# Mutating a minibinder against a ribonuclease HI family protein

The target was a ribonuclease HI family protein from a Nitrospirales bacterium.

Target sequence: MGLKKLDFILYCDGACRGNPGPSSYGVIARLSDQTEVGRGGMFLGSGTNNSAEWQGAVGALKFTEEVMEGPAPRVGLLTGLAVGRVIIRMDSLLVVNQMTGAWKIKEPRLRVFYNQAIAIVQKLNIPVEFEWVPREQNAEADNIANQCLDQRSTVGVRLSGKPGSGHVQVLETP

Starting binder sequence: PISDETEDKFQKLMAKAQKLLSRGGNEEQEARLEELMDKFFELDEAADDDLSDERQQEVADILEELEALIEEMKKEQQ

The predicted pose of the binder on its target:
Amino acid sequence: MGLKKLDFILYCDGACRGNPGPSSYGVIARLSDQTEVGRGGMFLGSGTNNSAEWQGAVGALKFTEEVMEGPAPRVGLLTGLAVGRVIIRMDSLLVVNQMTGAWKIKEPRLRVFYNQAIAIVQKLNIPVEFEWVPREQNAEADNIANQCLDQRSTVGVRLSGKPGSGHVQVLETP
Amino acid sequence: PISDETEDKFQKLMAKAQKLLSRGGNEEQEARLEELMDKFFELDEAADDDLSDERQQEVADILEELEALIEEMKKEQQ
């Protein structure tokens, strides 16, 4: 009898008030059995809608990396499980299509985020898929992003890292 | 700037069109979809507080052409 196999599913969303304007992203991560692994978001300062969306995707991948490969104690949450694949869900068709190669990346600033994302995907050694979802199916990530904008700060349920580190913060069990 | 509602509509239509194209679209339909995507992306990237009447009409035209392409592919695939 092998390990139970589940997908690791992240929803992420970027938000920006004005274009350019104050921006943020939100991430929520669950296993395919609906078990919540973590959630959090980050205030990004001034940005564009598309740069916020891209930073959300990179943030989701950084969180995935910390859960799968980091020294953090969060490995216990996944004890007895095999992760079959990672699915990043977004309501930004731009990010999804640029990650899959369906759209060219014409903006140098967005290419920086793409390069960061690809580097993480290559390290994970687990299939990573990007999937577009309609806005109605991304409300939780959107709400987290908006909390970050309202508070102009990092948001999370339980925090393990230093505030303002530039990483999606991983929930810890007390 | 293009409203959140208009952007959401575009993305839903584009996702539907891409799905139909993968099922049985042709090269001409693929090129039309790519052109619509490029046009919308350029308008969406403009750092502009308000869209001019001409740009607003361009957005409306893109949405109409996208809807027409979707209907065309649906009819061909029965």

All structures here were modelled, so every effect on binding should be read as a prediction and not a measurement.

## Binder positions 45 and 11 and their surroundings

The first mutant carried Glu45Asp, in the binder's second helix. In the starting design, which served as the parent, Glu45 hydrogen-bonded to target Asn50 and lay near the like charge of target Glu107. Predicted binding was essentially unchanged, and the parent was kept. Asp45 bonded to target Thr48 instead and, through its backbone, to target Asn19, while binder Phe41 gained contact with target Trp103. The shorter acid seemed to trade one polar arrangement for another of similar worth.

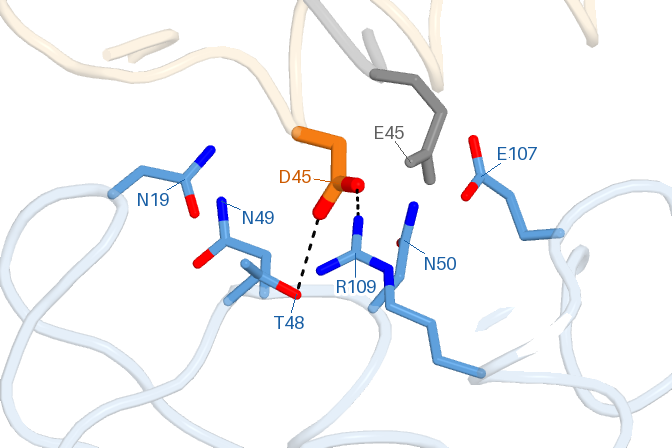
Glu45Asp, with the old side chain in gray, the new one in orange, and target residues including Asn19, Thr48 and Asn50 in blue. These views use one predicted model apiece and draw its polar contacts as dashes; a bond that most other predictions lack is treated as absent in the text.

The next mutant combined Gln11Lys, Asp38His and Glu45Asp. Binder Gln11, in the first helix, rested against target Leu93 and Trp132 and hydrogen-bonded to that tryptophan and to the target backbone at Asp91 and Leu93. Binder Asp38 only grazed target Lys106, and Glu45 bonded to target Asn50. Predicted binding was much weaker. No reliable bound arrangement emerged, and the loss could not be assigned to any one mutation.

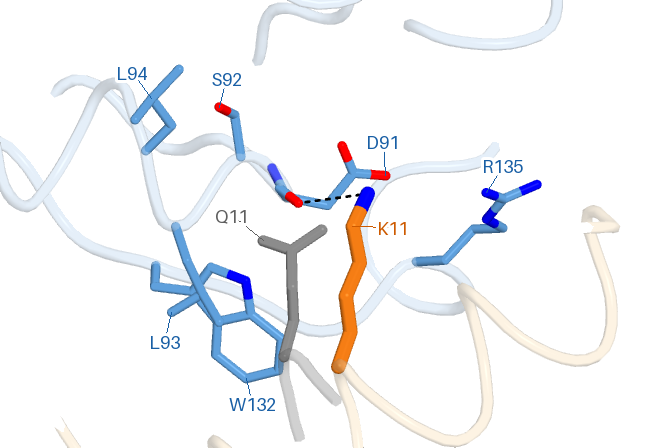
Gln11Lys among target Asp91, Leu93 and Trp132.

Glu45Ala cut the binder side chain that bonded to target Asn50 down to a methyl group. This was computed to be strongly unfavorable, and the binder could not be placed with confidence. The acid's hydrogen bonding probably outweighed any repulsion from target Glu107.

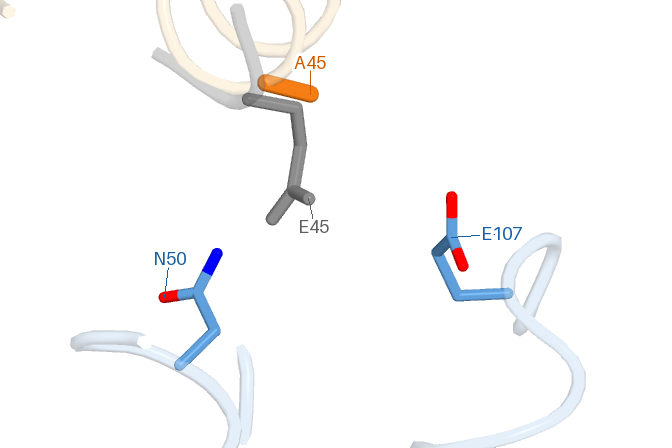
Glu45Ala laid onto the parent's pose, beside target Asn50 and Glu107.

Gln18Phe, Glu45Leu and Ala47Gly were made together. Binder Gln18 lightly touched target Leu93, Asn97 and Trp103, Glu45 held its bond to target Asn50, and the binder's loop residue Ala47 brushed target Asn19. Predicted affinity was far lower than the parent's, with no dependable pose to inspect. Losing the acid may have been enough, as with alanine, though the other mutations were not tested separately.

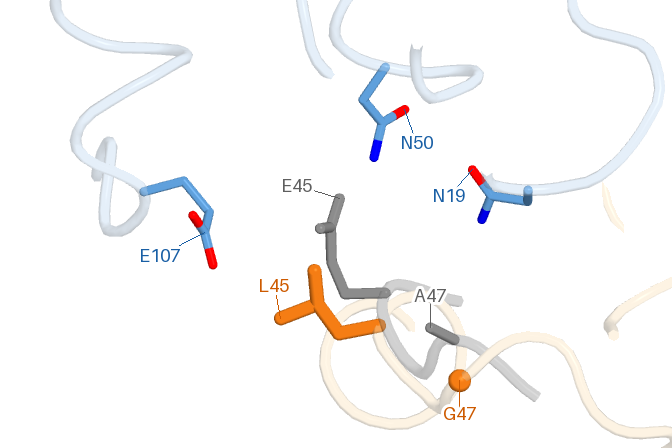
Glu45Leu and Ala47Gly laid onto the parent's pose, near target Asn19, Asn50 and Glu107.

Another mutant altered the first helix with Gln11Thr, Lys12Leu and Gln18His. In the parent, Gln11 bonded to the target backbone, Lys12 lay against target Trp132 and formed a salt bridge with target Glu136, and Gln18 made only glancing contacts. The set was predicted to impair binding severely. The modelled complex was too uncertain to read, but threonine may have been too short to replace glutamine, and leucine could not form a salt bridge.

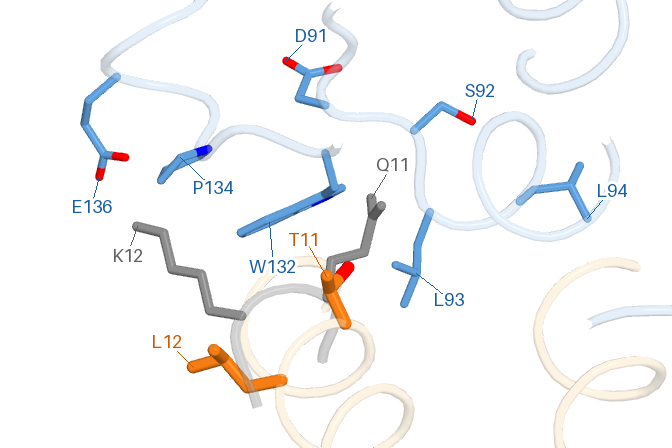
Gln11Thr and Lys12Leu with target Leu93, Trp132 and Glu136.

Gln11Lys was then made alone, replacing the amide that bonded to target Asp91, Leu93 and Trp132. Predicted binding was sharply reduced, and no trustworthy pose was found. An amide can both donate and accept hydrogen bonds, whereas lysine only donates and brings a charge, which likely suited this site poorly.

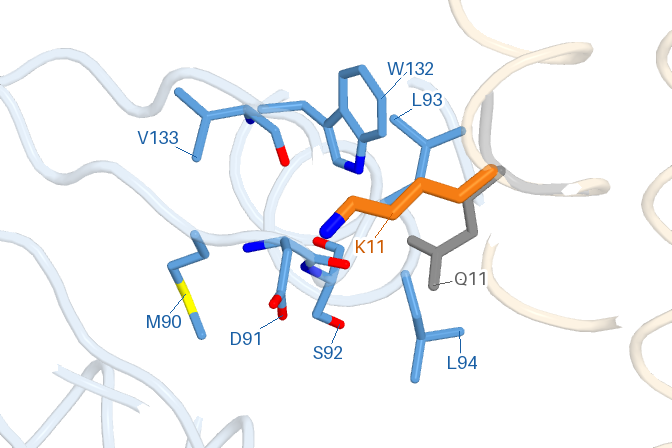
Gln11Lys laid onto the parent's pose, among target Asp91, Leu93 and Trp132.

Glu45Arg reversed the charge of the binder residue next to target Asn50 and Glu107. The mutation was computed to be highly unfavorable, leaving the binder's placement uncertain. Any attraction to target Glu107 apparently could not make up for putting a bulky hydrogen-bond donor where an acceptor had been.

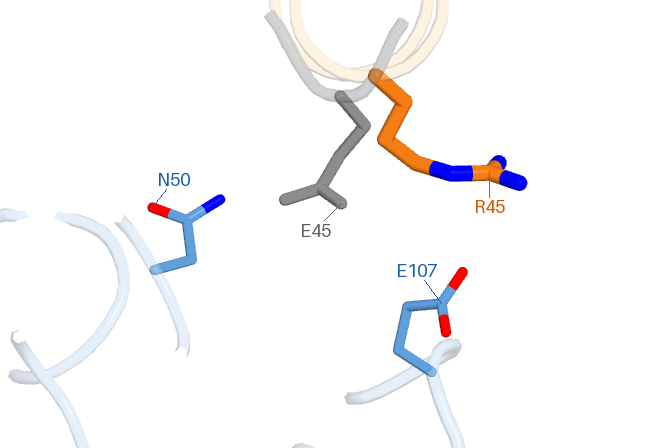
Glu45Arg laid onto the parent's pose, next to target Asn50 and Glu107.

Glu45Gln kept the length of the side chain that reached target Asn50 but removed its charge. Predicted binding was weaker, though the loss was smaller than with alanine or arginine, and the starting design remained the parent. The pose was again unreliable. A neutral amide perhaps preserved part of the carboxylate's hydrogen bonding.

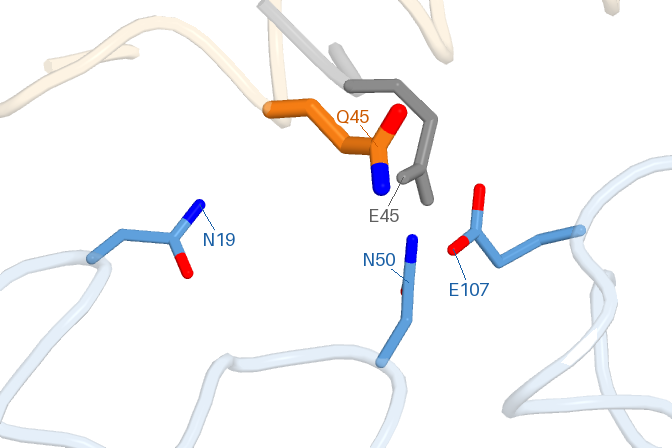
Glu45Gln with target Asn19, Asn50 and Glu107.

## Around target Trp103, Lys106 and Arg135

Met37Gly, Asp38His and Met73Leu came in one mutant. In the binder's second helix, Met37 lay against target Trp103 and Asp38 skimmed target Lys106, while Met73, in the third helix, had no persistent target contact. Predicted binding was much stronger, and this mutant became the parent.

His38 now rested on target Lys106, and Gly37 hardly reached target Trp103. Binder Glu34 and Phe41 both gained contact with that tryptophan, and Glu34 also hydrogen-bonded to the backbone of target Lys104. Removing the bulk of Met37 may have let the helix settle closer, but no mutation was isolated, so the credit belonged to the set.

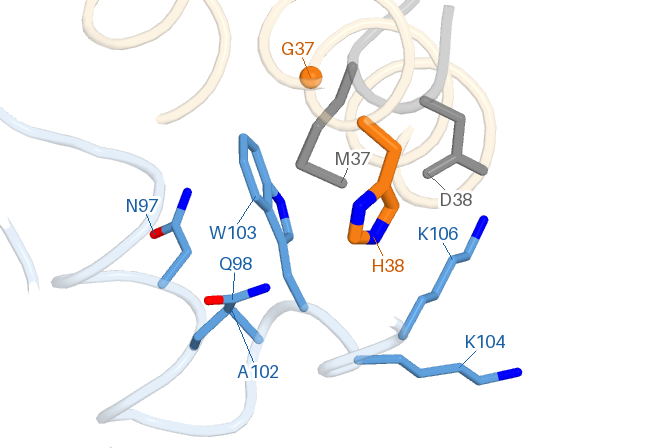
Asp38His and Met37Gly with target Trp103, Lys104 and Lys106.

Asp4Val changed a residue near the start of the binder's first helix. Asp4 had formed a salt bridge with target Arg135 in the starting design but scarcely met it in this parent. Predicted affinity was higher, and the mutation was carried forward. Val4 sat against target Arg135, and the backbone of binder Phe41 gained a hydrogen bond to target Asn50. Arginine has a nonpolar stretch below its charged tip, so valine plausibly offered more than a poorly engaged acid.

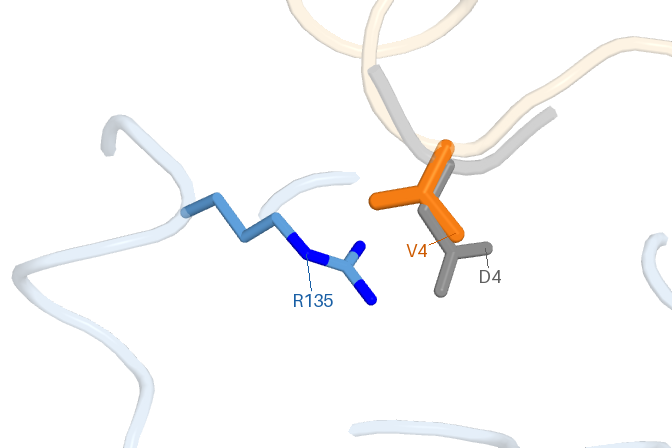
Asp4Val beside target Arg135.

## The acidic side chains of the second helix

Glu45Leu was next made alone. In the new parent, Glu45 lay against target Thr48 and Asn50 and hydrogen-bonded to both, still near target Glu107. The mutation was predicted to impair binding greatly. Leu45 touched target Asn50 and Glu107 but made no hydrogen bonds, suggesting that filling this polar site was no substitute for bonding to it.

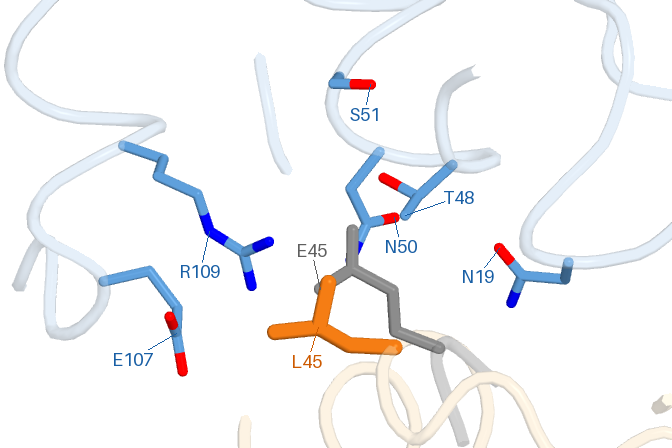
Glu45Leu with target Thr48, Asn50 and Glu107.

Glu34Ile replaced the binder residue that leaned on target Trp103 and bonded to the backbone of target Lys104. Predicted binding was far weaker. Ile34 only brushed target Ala102 and Trp103. Binder His38 took up a bond to the target Lys104 backbone and Gln11 gained contact with target Leu93, but Phe41 lost its bond to target Asn50 and Glu45 let go of target Thr48. The branched, nonpolar side chain may have shifted the way the whole helix sat.

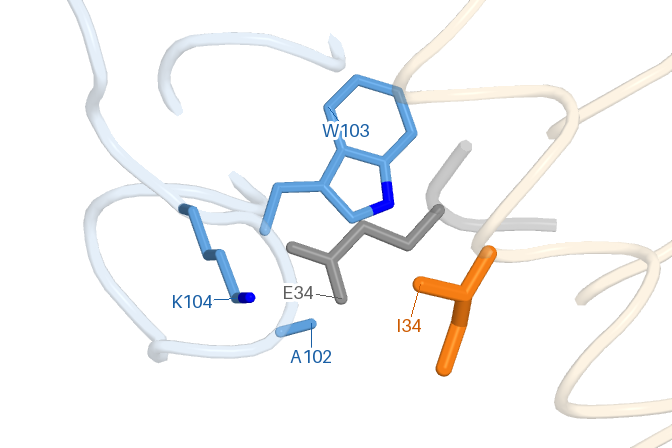
Glu34Ile with target Ala102, Trp103 and Lys104.

Met14Thr, Glu34Trp and Glu45Asn were introduced together. Binder Met14 contacted target Leu93 and Trp103, Glu34 engaged target Trp103 and Lys104, and Glu45 bonded to target Thr48 and Asn50. Relative to the parent, predicted affinity was much lower.

Thr14 kept both of methionine's partners, and Trp34 spread over target Trp103, Lys104 and Lys106 without the backbone hydrogen bond. Asn45 bonded to target Thr48 and, through its backbone, to target Asn19, but merely touched target Asn50. The loss of two acids and their bonds was a plausible cause, though the three effects could not be separated.

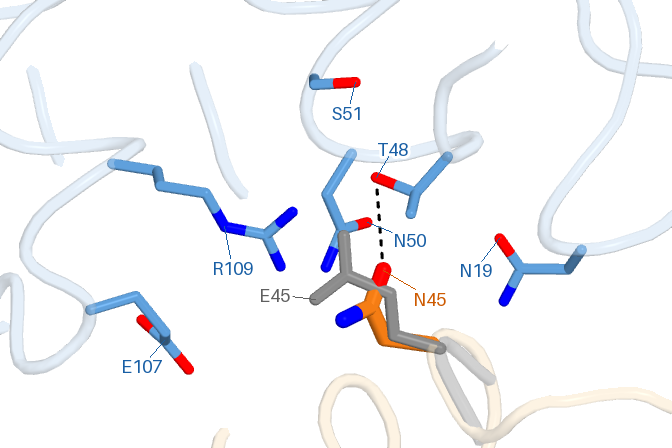
Glu45Asn with target Asn19, Thr48 and Asn50.

Glu45Asp was tried again on the current parent, shortening the acid that bonded to target Thr48 and Asn50. Predicted binding was improved, and the mutant became the parent.

Asp45 kept those bonds and added others to the backbone of target Asn49 and Asn50, plus a salt bridge with target Arg109. The backbones of binder Asp45 and Ala46 also bonded to target Asn19. The shorter side chain seemed to tuck its carboxylate against the start of a target helix, where backbone NH groups are typically free. The same mutation had been neutral earlier, so its benefit probably depended on the mutations adopted since.

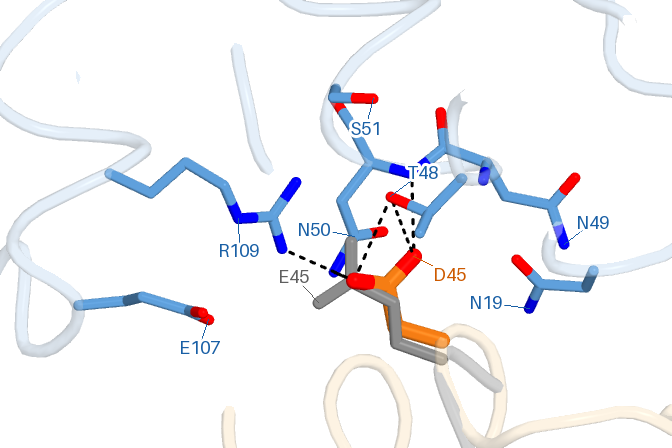
Glu45Asp among target Asn19, Thr48, Asn49, Asn50 and Arg109.

Asp45His put an imidazole ring in place of the carboxylate that engaged target Thr48, Asn49, Asn50 and Arg109. This was computed to be unfavorable. His45 retained only a contact with target Thr48, and binder Glu35 lost its salt bridge to target Lys106. The larger, probably neutral ring appeared unable to reproduce the acid's network.

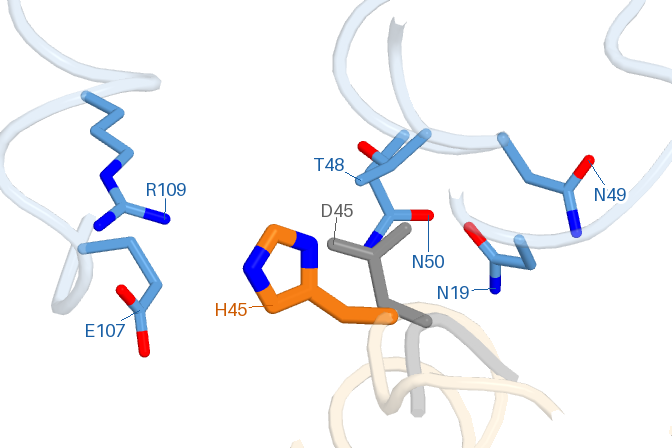
Asp45His with target Thr48, Asn50 and Arg109.

## The first helix against target Leu93 and Trp132

Gln11Arg replaced the binder glutamine that, in this parent, bonded to the backbone of target Leu93 and rested on target Trp132. Predicted binding was greatly reduced. Arg11 formed salt bridges with target Glu53 and Asp91 and bonded to the latter's backbone, but it also approached the like charge of target Arg135. Binder Val4 lost contact with that arginine, and Lys12 with target Trp132. The long cation likely gained its new partners at the cost of the helix's overall fit.

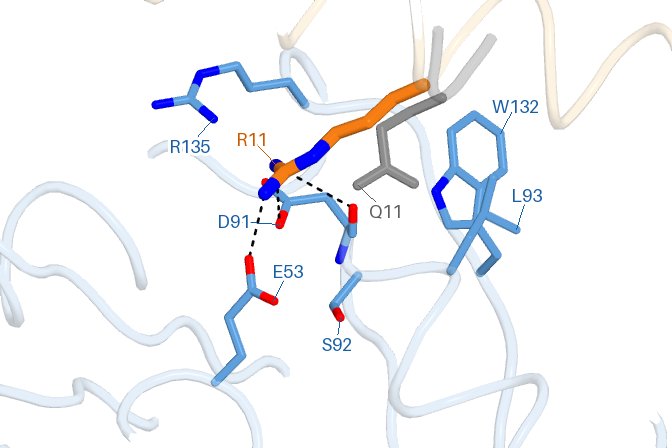
Gln11Arg with target Glu53, Asp91, Trp132 and Arg135.

## The whole interface

The best design carried Asp4Val, Met37Gly, Asp38His, Glu45Asp and Met73Leu. Its predicted binding was much stronger than the starting design's, and its interface was modelled with confidence.

Final binder sequence: PISVETEDKFQKLMAKAQKLLSRGGNEEQEARLEELGHKFFELDDAADDDLSDERQQEVADILEELEALIEELKKEQQ

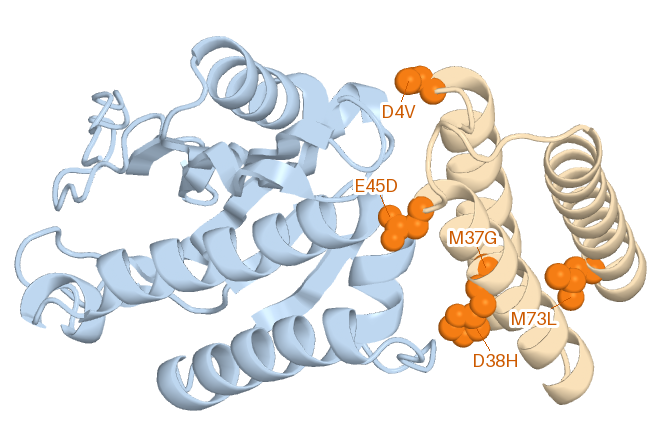
The final complex, with the target in pale blue, the binder in pale orange, and side chains that differ from the start as orange spheres.

The predictions favored an acid at binder position 45, facing target Thr48, Asn49, Asn50 and Arg109, with aspartate preferred once the other mutations were in place. They also favored glutamine at 11 and glutamate at 34, each bonding to the target backbone while resting on a target tryptophan. Valine at 4 suited target Arg135. Glycine at 37 and histidine at 38 were favored only as a set with leucine at 73. Binder Met14, Ala15 and Phe41 covered the nonpolar surface of target Leu93, Leu94, Trp103 and Trp132, and Lys12 paired with target Glu136, although none of these was mutated alone.

The predictions argued against long cations at binder position 11, against hydrophobic replacements that gave up the hydrogen bond at 34, and against removing or reversing the charge at 45, even with target Glu107 nearby.